# Mutating a minibinder against a ChsH2 OB-fold protein

The target is the ChsH2 C-terminal OB-fold domain-containing protein from Candidatus Schekmanbacteria.

Target sequence: MEKKIKVLKCVRCDKHYLPPVNTCSNCEEIFREFSEEEVEGTGKIYSFTVVRVPSKHYKDLAPYLLAIIELEKGLRLIGRVICDDFSKVQIDQPVRLVSSKDRMHSFALIK

Starting minibinder: QNSSRMIKAFKIIIKNIKKFMKSIKKTGDASEEAEEEISDLIDEAMFFFQQILAQDPDLSKKDAHEMLELIEELFDEFGDLFQ

Structure prediction before any mutation:
């Protein structure tokens, strides 16, 4: 089942942002008009580290990878990567979104 | 310029959370209220990091990884204090 991520597009310059955003940084401080779009919840691992002992809000998912995921349109977000064997994880490895709840996106490895 | 200021602000947030945890460890006041408060502060730090990623296309991979490691350090210290 494919999942998508809500994004905002500046209506002036077409740059995309992950919400929340109040002003377009590309158009600078004065522009605030955005349209809603979705991007595919697929991407690749940009950077990661292993979390073995989480805060109270994330206990049921540990251990997991805390990662920066690069999505389409150059968007980067912090998410979790759920996998069985952390030793096989690599930068640029493809991932897909599996959950958007608990204030953080969770991803799984593709293949 | 802007990324350097935001990275410094992020590191100050991390440092303050670590100071708070050290204070709790010293006093032995590791209550459920303190645990929830620190969890909320870590969530706020991660939200701030996400804002840096969204606003700074020039953030280097090295700096981004360092910021991830700082968050991981908070989780380690959290576990040491409450688990």

All structures and binding outcomes here are predictions, with no experimental measurements behind them.

Step 1. The starting binder is the first template, the best design so far, and its second helix receives Phe49→Leu and Leu53→Phe. The pair is predicted to destabilize the complex and is dropped. Both original side chains rest on target Ile68 and Ile78. Phe53 still does, but Leu49 reaches only Ile78, and binder Asp43 loses its hydrogen bonds to target His57 and Tyr58. The swap preserves overall hydrophobicity, so the placement of bulk may matter, though neither mutation can be blamed alone.

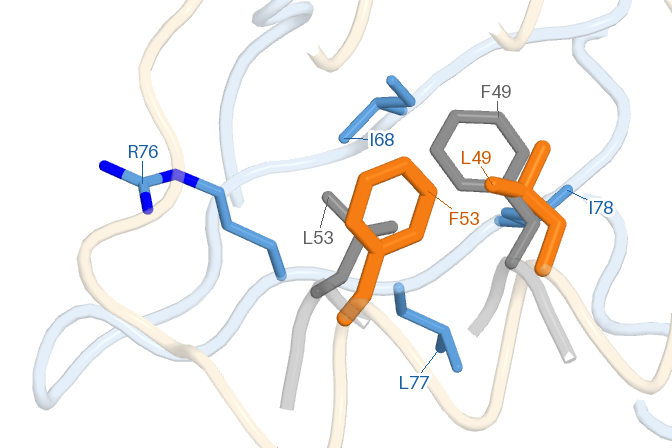
Phe49→Leu and Leu53→Phe, with old side chains in gray, new ones in orange, and target Ile68, Arg76, Leu77 and Ile78 in blue. Each close-up shows one of several predicted models, with close polar atoms joined by dashes; the discussion ignores those that don't recur across predictions.

Step 2. Phe78→Asp, in the binder's third helix, leaves predicted stability about the same, and the template stands. The ring lies against the target loop at Pro54, Ser55 and Lys56, whereas the short, charged aspartate only grazes Ser55. Binder Leu68 and Phe75 pick up packing elsewhere, which may offset the loss.

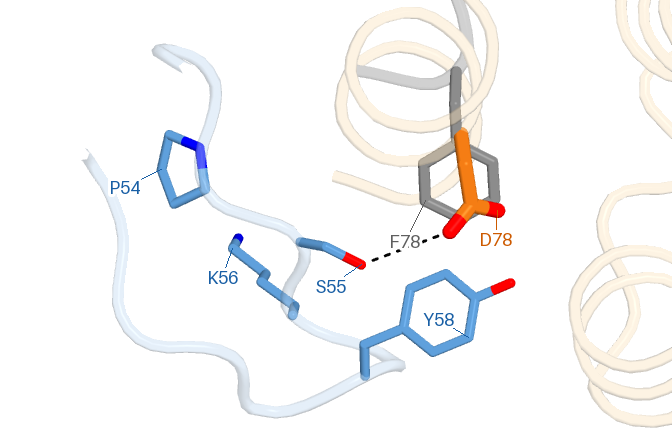
Phe78→Asp beside target Pro54, Ser55, Lys56 and Tyr58.

Step 3. Phe78→Tyr has no appreciable effect on computed stability and is not kept. Tyrosine retains the packing on target Pro54, Ser55 and Lys56 and adds a hydrogen bond to the Lys56 backbone. Such a bond can be worth little when it merely replaces bonds to water.

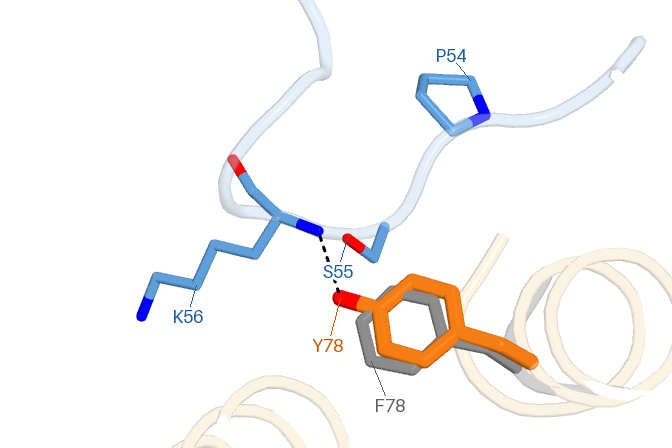
Phe78→Tyr with target Pro54, Ser55 and Lys56.

Step 4. Ala54→Gln in helix 2 and Phe75→Tyr in helix 3 are together predicted to stabilize the complex, and both enter the template. Alanine scarcely reaches target Tyr17. Glutamine lies against that ring and hydrogen-bonds to the backbone of target Leu18, while its own backbone bonds to target Lys15. Tyr75 keeps the old ring's contacts with target Val51 and Ser55 but gives up Pro54, and binder Glu36 loses its links to target Lys56 and His57. Glutamine's longer, polar reach is a plausible source of the gain, but this step cannot separate the mutations.

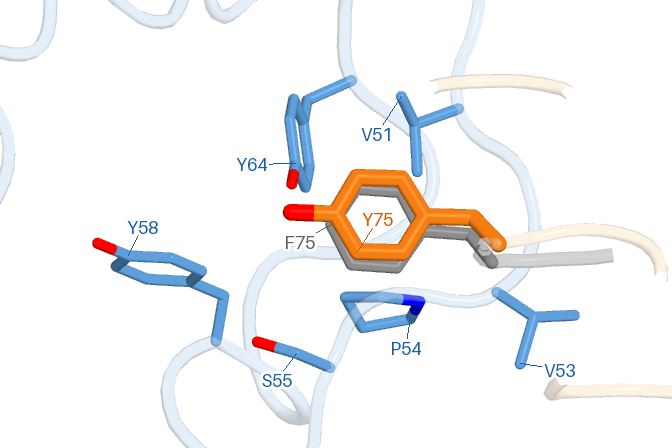
Phe75→Tyr among target Val51, Val53, Pro54, Ser55, Tyr58 and Tyr64.

Step 5. With Phe47→Ala in helix 2, the modelled complex is about as stable as before, so phenylalanine stays. Removing the ring ends its contact with target Pro20, while binder Gln51 gains a hydrogen bond to that proline's backbone. One interaction may substitute for the other.

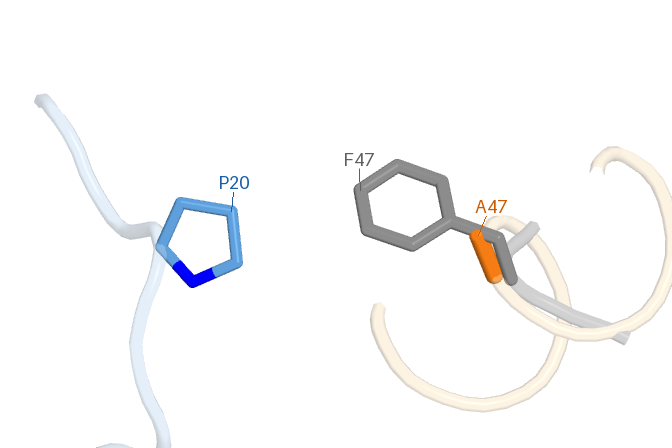
Phe47→Ala next to target Pro20.

Step 6. Asp43→Asn in helix 2, combined with Phe78→Tyr, is predicted to be neutral, and neither is retained. The uncharged amide gives up a salt bridge to target Arg103, and Tyr78 loses the contact that phenylalanine makes with target Ser55. Neither new residue engages the target consistently, suggesting that the old contacts contribute little.

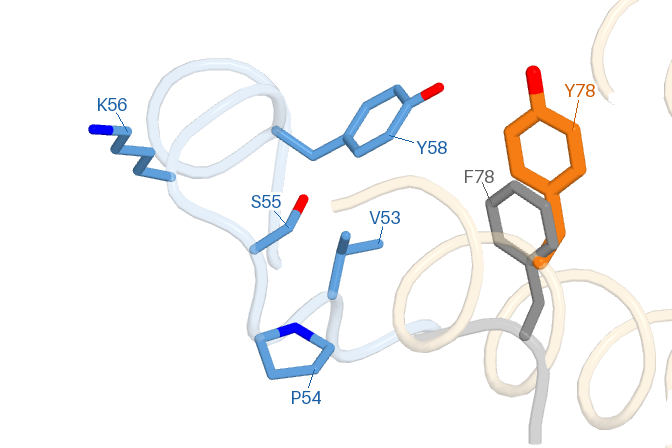
Phe78→Tyr near target Val53, Pro54, Ser55, Lys56 and Tyr58.

Step 7. Glu36→Leu in helix 2 and Leu68→Pro in helix 3 are predicted to destabilize the complex severely, and both are discarded. Binder position 36 only skims the target with either side chain. Leu68, however, nestles among target Ser47, Phe48, Leu66, Ala67 and Ile68, of which proline reaches only Ile68. Proline also lacks the backbone NH that helical hydrogen bonding requires. It is the likelier culprit, although the pairing prevents a firm assignment.

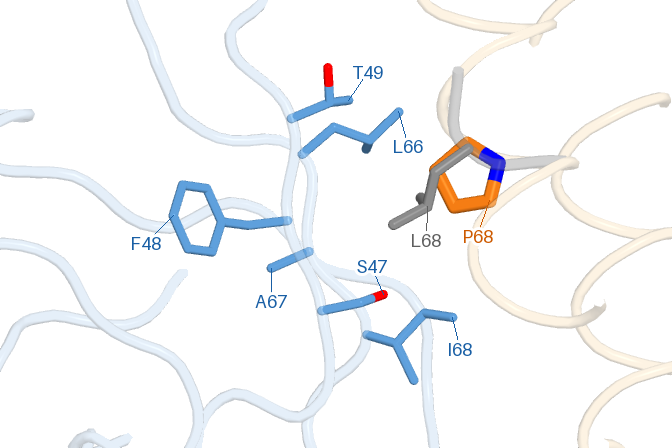
Leu68→Pro facing target Ser47, Phe48, Thr49, Leu66, Ala67 and Ile68.

Step 8. Pairing Phe49→Leu with Gln54→Ala is predicted to destabilize the complex, so the template is unchanged. Leu49 touches target Ile78 as phenylalanine does. Ala54 contacts target Leu18, but the hydrogen bonds to target Lys15 and Leu18 and the packing on Tyr17 disappear. This fits a useful role for glutamine, yet Phe49→Leu also features in the unfavorable pair of step 1, so either mutation could be responsible.

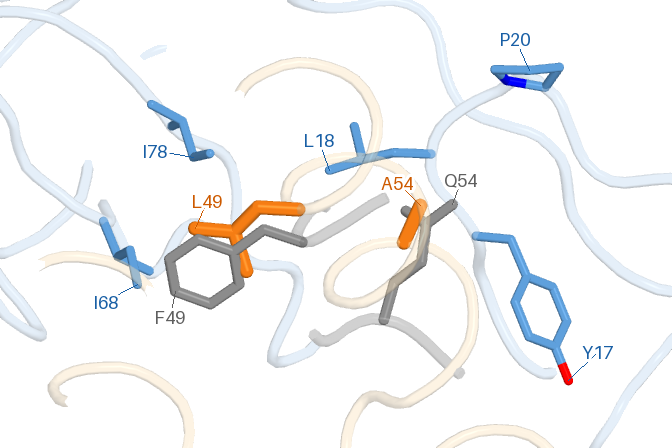
Gln54→Ala and Phe49→Leu with target Tyr17, Leu18, Pro20, Ile68 and Ile78.

Step 9. Phe47→Tyr makes little difference to predicted stability and is set aside. Either ring sits on target Pro20. Since alanine is also tolerated, this binder position seems undemanding. The backbone bond from binder Gln54 to target Lys15 vanishes too, suggesting that it is dispensable.

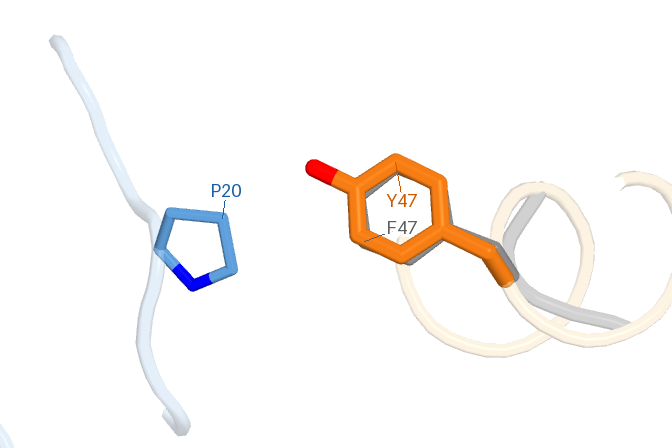
Phe47→Tyr alongside target Pro20.

Step 10. Leu53→Gln is predicted neither to stabilize nor to destabilize the complex, and leucine remains. Glutamine holds on to target Ile68 but no longer meets Ile78. Its methylene groups may supply enough nonpolar surface to stand in for leucine.

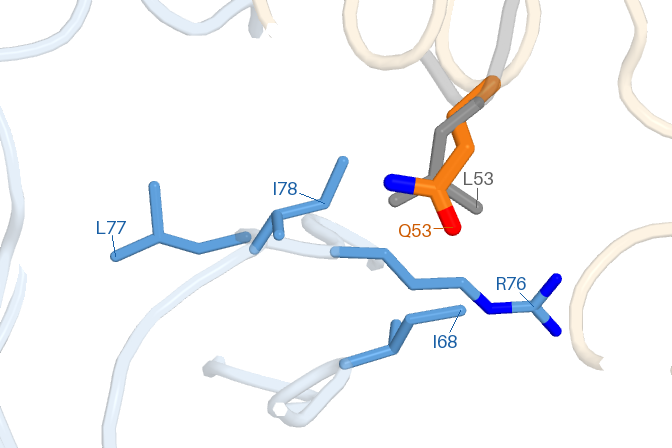
Leu53→Gln beside target Ile68, Arg76, Leu77 and Ile78.

Step 11. At the binder's C-terminus, Gln83→His leaves computed stability essentially level and is not adopted. Glutamine only brushes target Val53, and histidine finds no lasting partner, so there appears to be little to lose.

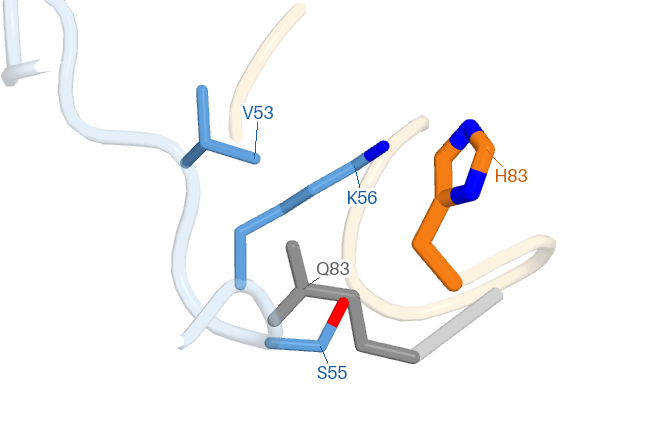
Gln83→His near target Val53, Ser55 and Lys56.

Step 12. Asp80→Leu, near the end of helix 3, is predicted to stabilize the complex and joins the template. Aspartate has no persistent target contact, whereas leucine settles against target Val53. Nearby, binder Asp76 gains a hydrogen bond to the backbone of target Arg52, while binder Leu68 and Tyr75 reach target Thr49 and Leu66, respectively. Here a single mutation earns the credit. Giving the valine a nonpolar partner probably shields it from water and may seat the whole helix more closely.

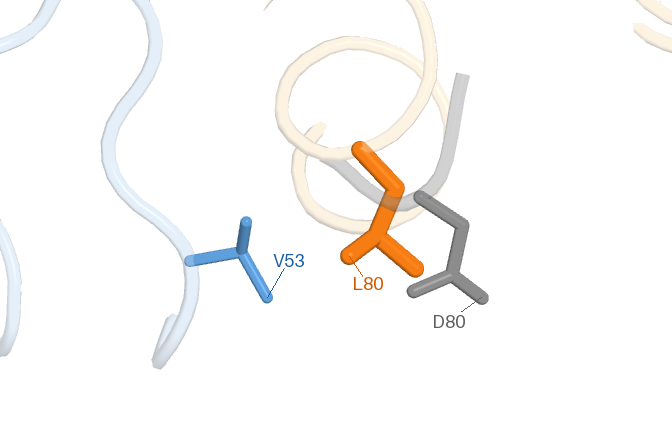
Asp80→Leu with target Val53.

Step 13. After Glu37→Tyr in helix 2, predicted stability is much the same, and the template keeps glutamate. Neither side chain engages the target. Contacts shift elsewhere, with binder Glu32 and Glu35 meeting target His57 and binder Tyr75 leaving target Leu66, but no net benefit emerges.

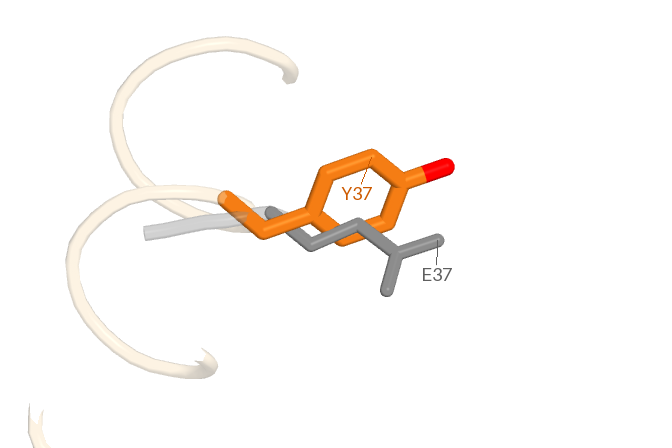
Glu37→Tyr, with no target residue close enough to be drawn.

Step 14. Phe78→Asp, now made on the template carrying Leu80, is again neutral in the prediction and is not kept. In this background the ring lies against target Ser55, His57 and Tyr58, while aspartate makes only a glancing contact with Ser55. A side chain can look well packed yet apparently add little.

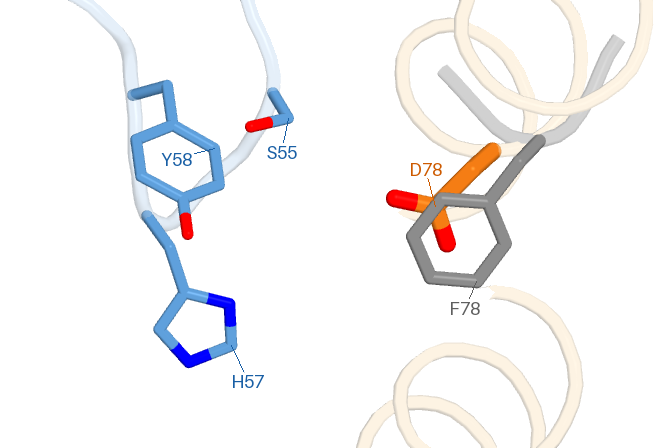
Phe78→Asp beside target Ser55, His57 and Tyr58.

Step 15. Phe78→Ser brings no clear change in modelled stability, so the template holds. Serine gives up the ring's contacts with target Ser55, His57 and Tyr58 and forms no steady replacement. Because serine is uncharged, the tolerance of aspartate is unlikely to depend on its charge.

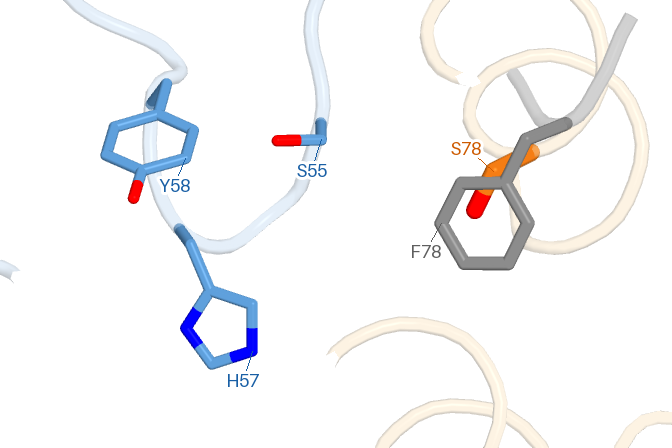
Phe78→Ser with target Ser55, His57 and Tyr58.

Step 16. Ile71→Leu and Phe78→Asp, both in helix 3, roughly match the template in predicted stability and are not carried forward. Leucine takes over isoleucine's contact with target Leu66, as suits a nonpolar residue of equal size. Asp78 again trades the ring's packing for a faint touch on target Ser55. Binder Gln50 loses its bond to the backbone of target Arg76, perhaps balanced by new packing from binder Tyr75 and Asp76.

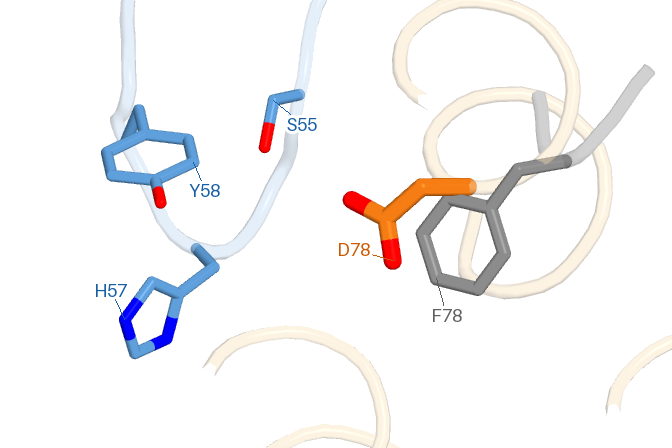
Phe78→Asp facing target Ser55, His57 and Tyr58.

Step 17. Pro57→Ala, in the binder loop between helices 2 and 3, has no evident effect on the predicted complex's stability, and proline stays. Neither residue makes sustained contact with the target, and the loop does not seem to need proline's rigidity.

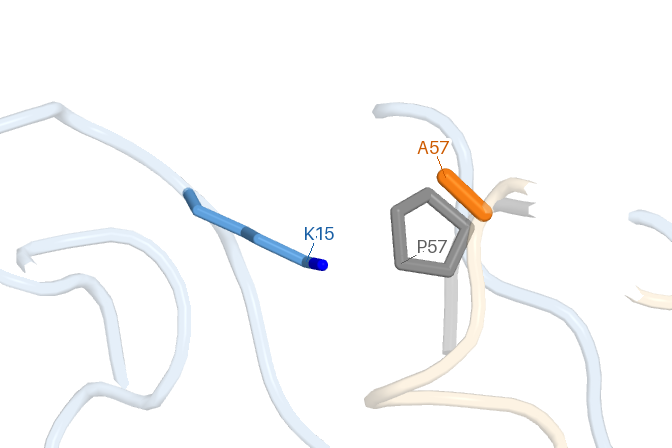
Pro57→Ala near target Lys15.

Step 18. Leu68→Phe is predicted to destabilize the complex greatly and is rejected. The ring keeps all of leucine's target neighbors, Ser47 to Thr49 and Leu66 to Ile68, and adds Ile78. Along the same helix, however, binder His65 loses its hydrogen bond to target Ser47, and binder Ile71 and Glu72 part from target Leu66 and Thr49, respectively. The larger side chain probably props the helix away from the target strands. Together with step 7, this suggests a site that demands a particular size and shape.

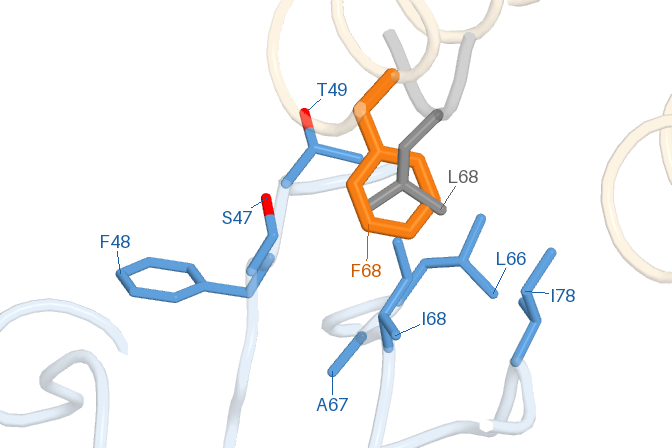
Leu68→Phe among target Ser47, Phe48, Thr49, Leu66, Ala67, Ile68 and Ile78.

Step 19. The combination of Glu35→Asn in helix 2 and Gly79→Gln in helix 3 is predicted to destabilize the complex, leaving the template in place. Asn35 loses glutamate's marginal contact with target Lys56 and His57. Glycine lightly touches target Val53, Pro54 and Ser55, whereas glutamine only grazes target Tyr64. Binder Tyr75 also comes away from target Val51 and Leu66, and binder Asp76 loses its bond to target Arg52. A side chain at position 79 may obstruct close approach, though that mutation is not tested alone.

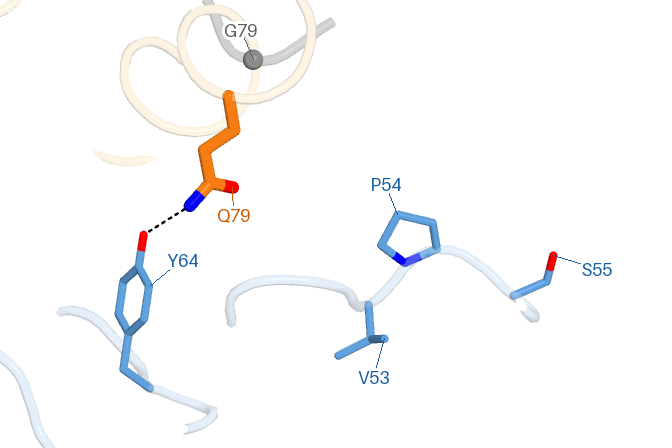
Gly79→Gln beside target Val53, Pro54, Ser55 and Tyr64.

The best design overall carries Ala54→Gln, Phe75→Tyr and Asp80→Leu. Together they are predicted to stabilize the complex relative to the start, and the interface is modelled with confidence.

Final minibinder: QNSSRMIKAFKIIIKNIKKFMKSIKKTGDASEEAEEEISDLIDEAMFFFQQILQQDPDLSKKDAHEMLELIEELYDEFGLLFQ

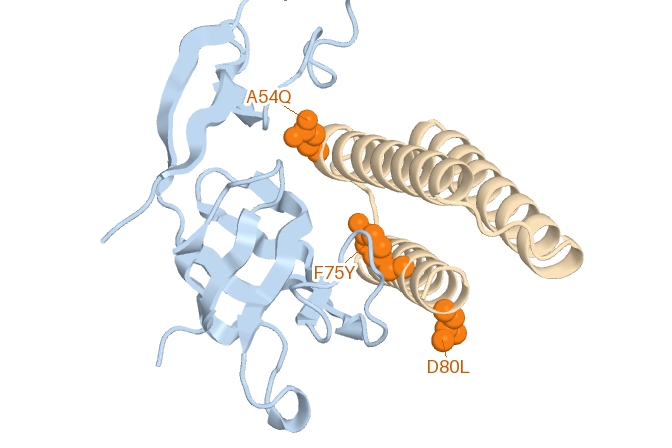
The whole final complex, with the target in pale blue, the binder in pale orange, and side chains that differ from the start as orange spheres.

Against this target, the predictions favor closely fitted nonpolar side chains on the strands, flanked by polar groups that reach the target's backbone. Binder position 68 is central and does best as leucine. Around it, binder Met46, Phe49, Leu53 and Ile71 cover target Leu66, Ile68 and Ile78, although position 53 also accepts glutamine. Binder Gln50, His65 and Asp76 supply hydrogen bonds whose value is not directly tested.

The clearest predicted gain comes from a nonpolar leucine at binder position 80, facing target Val53. Glutamine at binder position 54, reaching target Tyr17 and Leu18, and tyrosine at 75, lying on target Val51, are favored as a pair. Binder positions 47 and 78 tolerate both small and aromatic residues, and the mutations at 37, 57 and 83 offer no advantage. The predictions argue most strongly against a bulky ring at binder position 68. On the less certain evidence of paired mutations, they also disfavor proline at 68, leucine in place of Phe49, and glutamine in place of Gly79.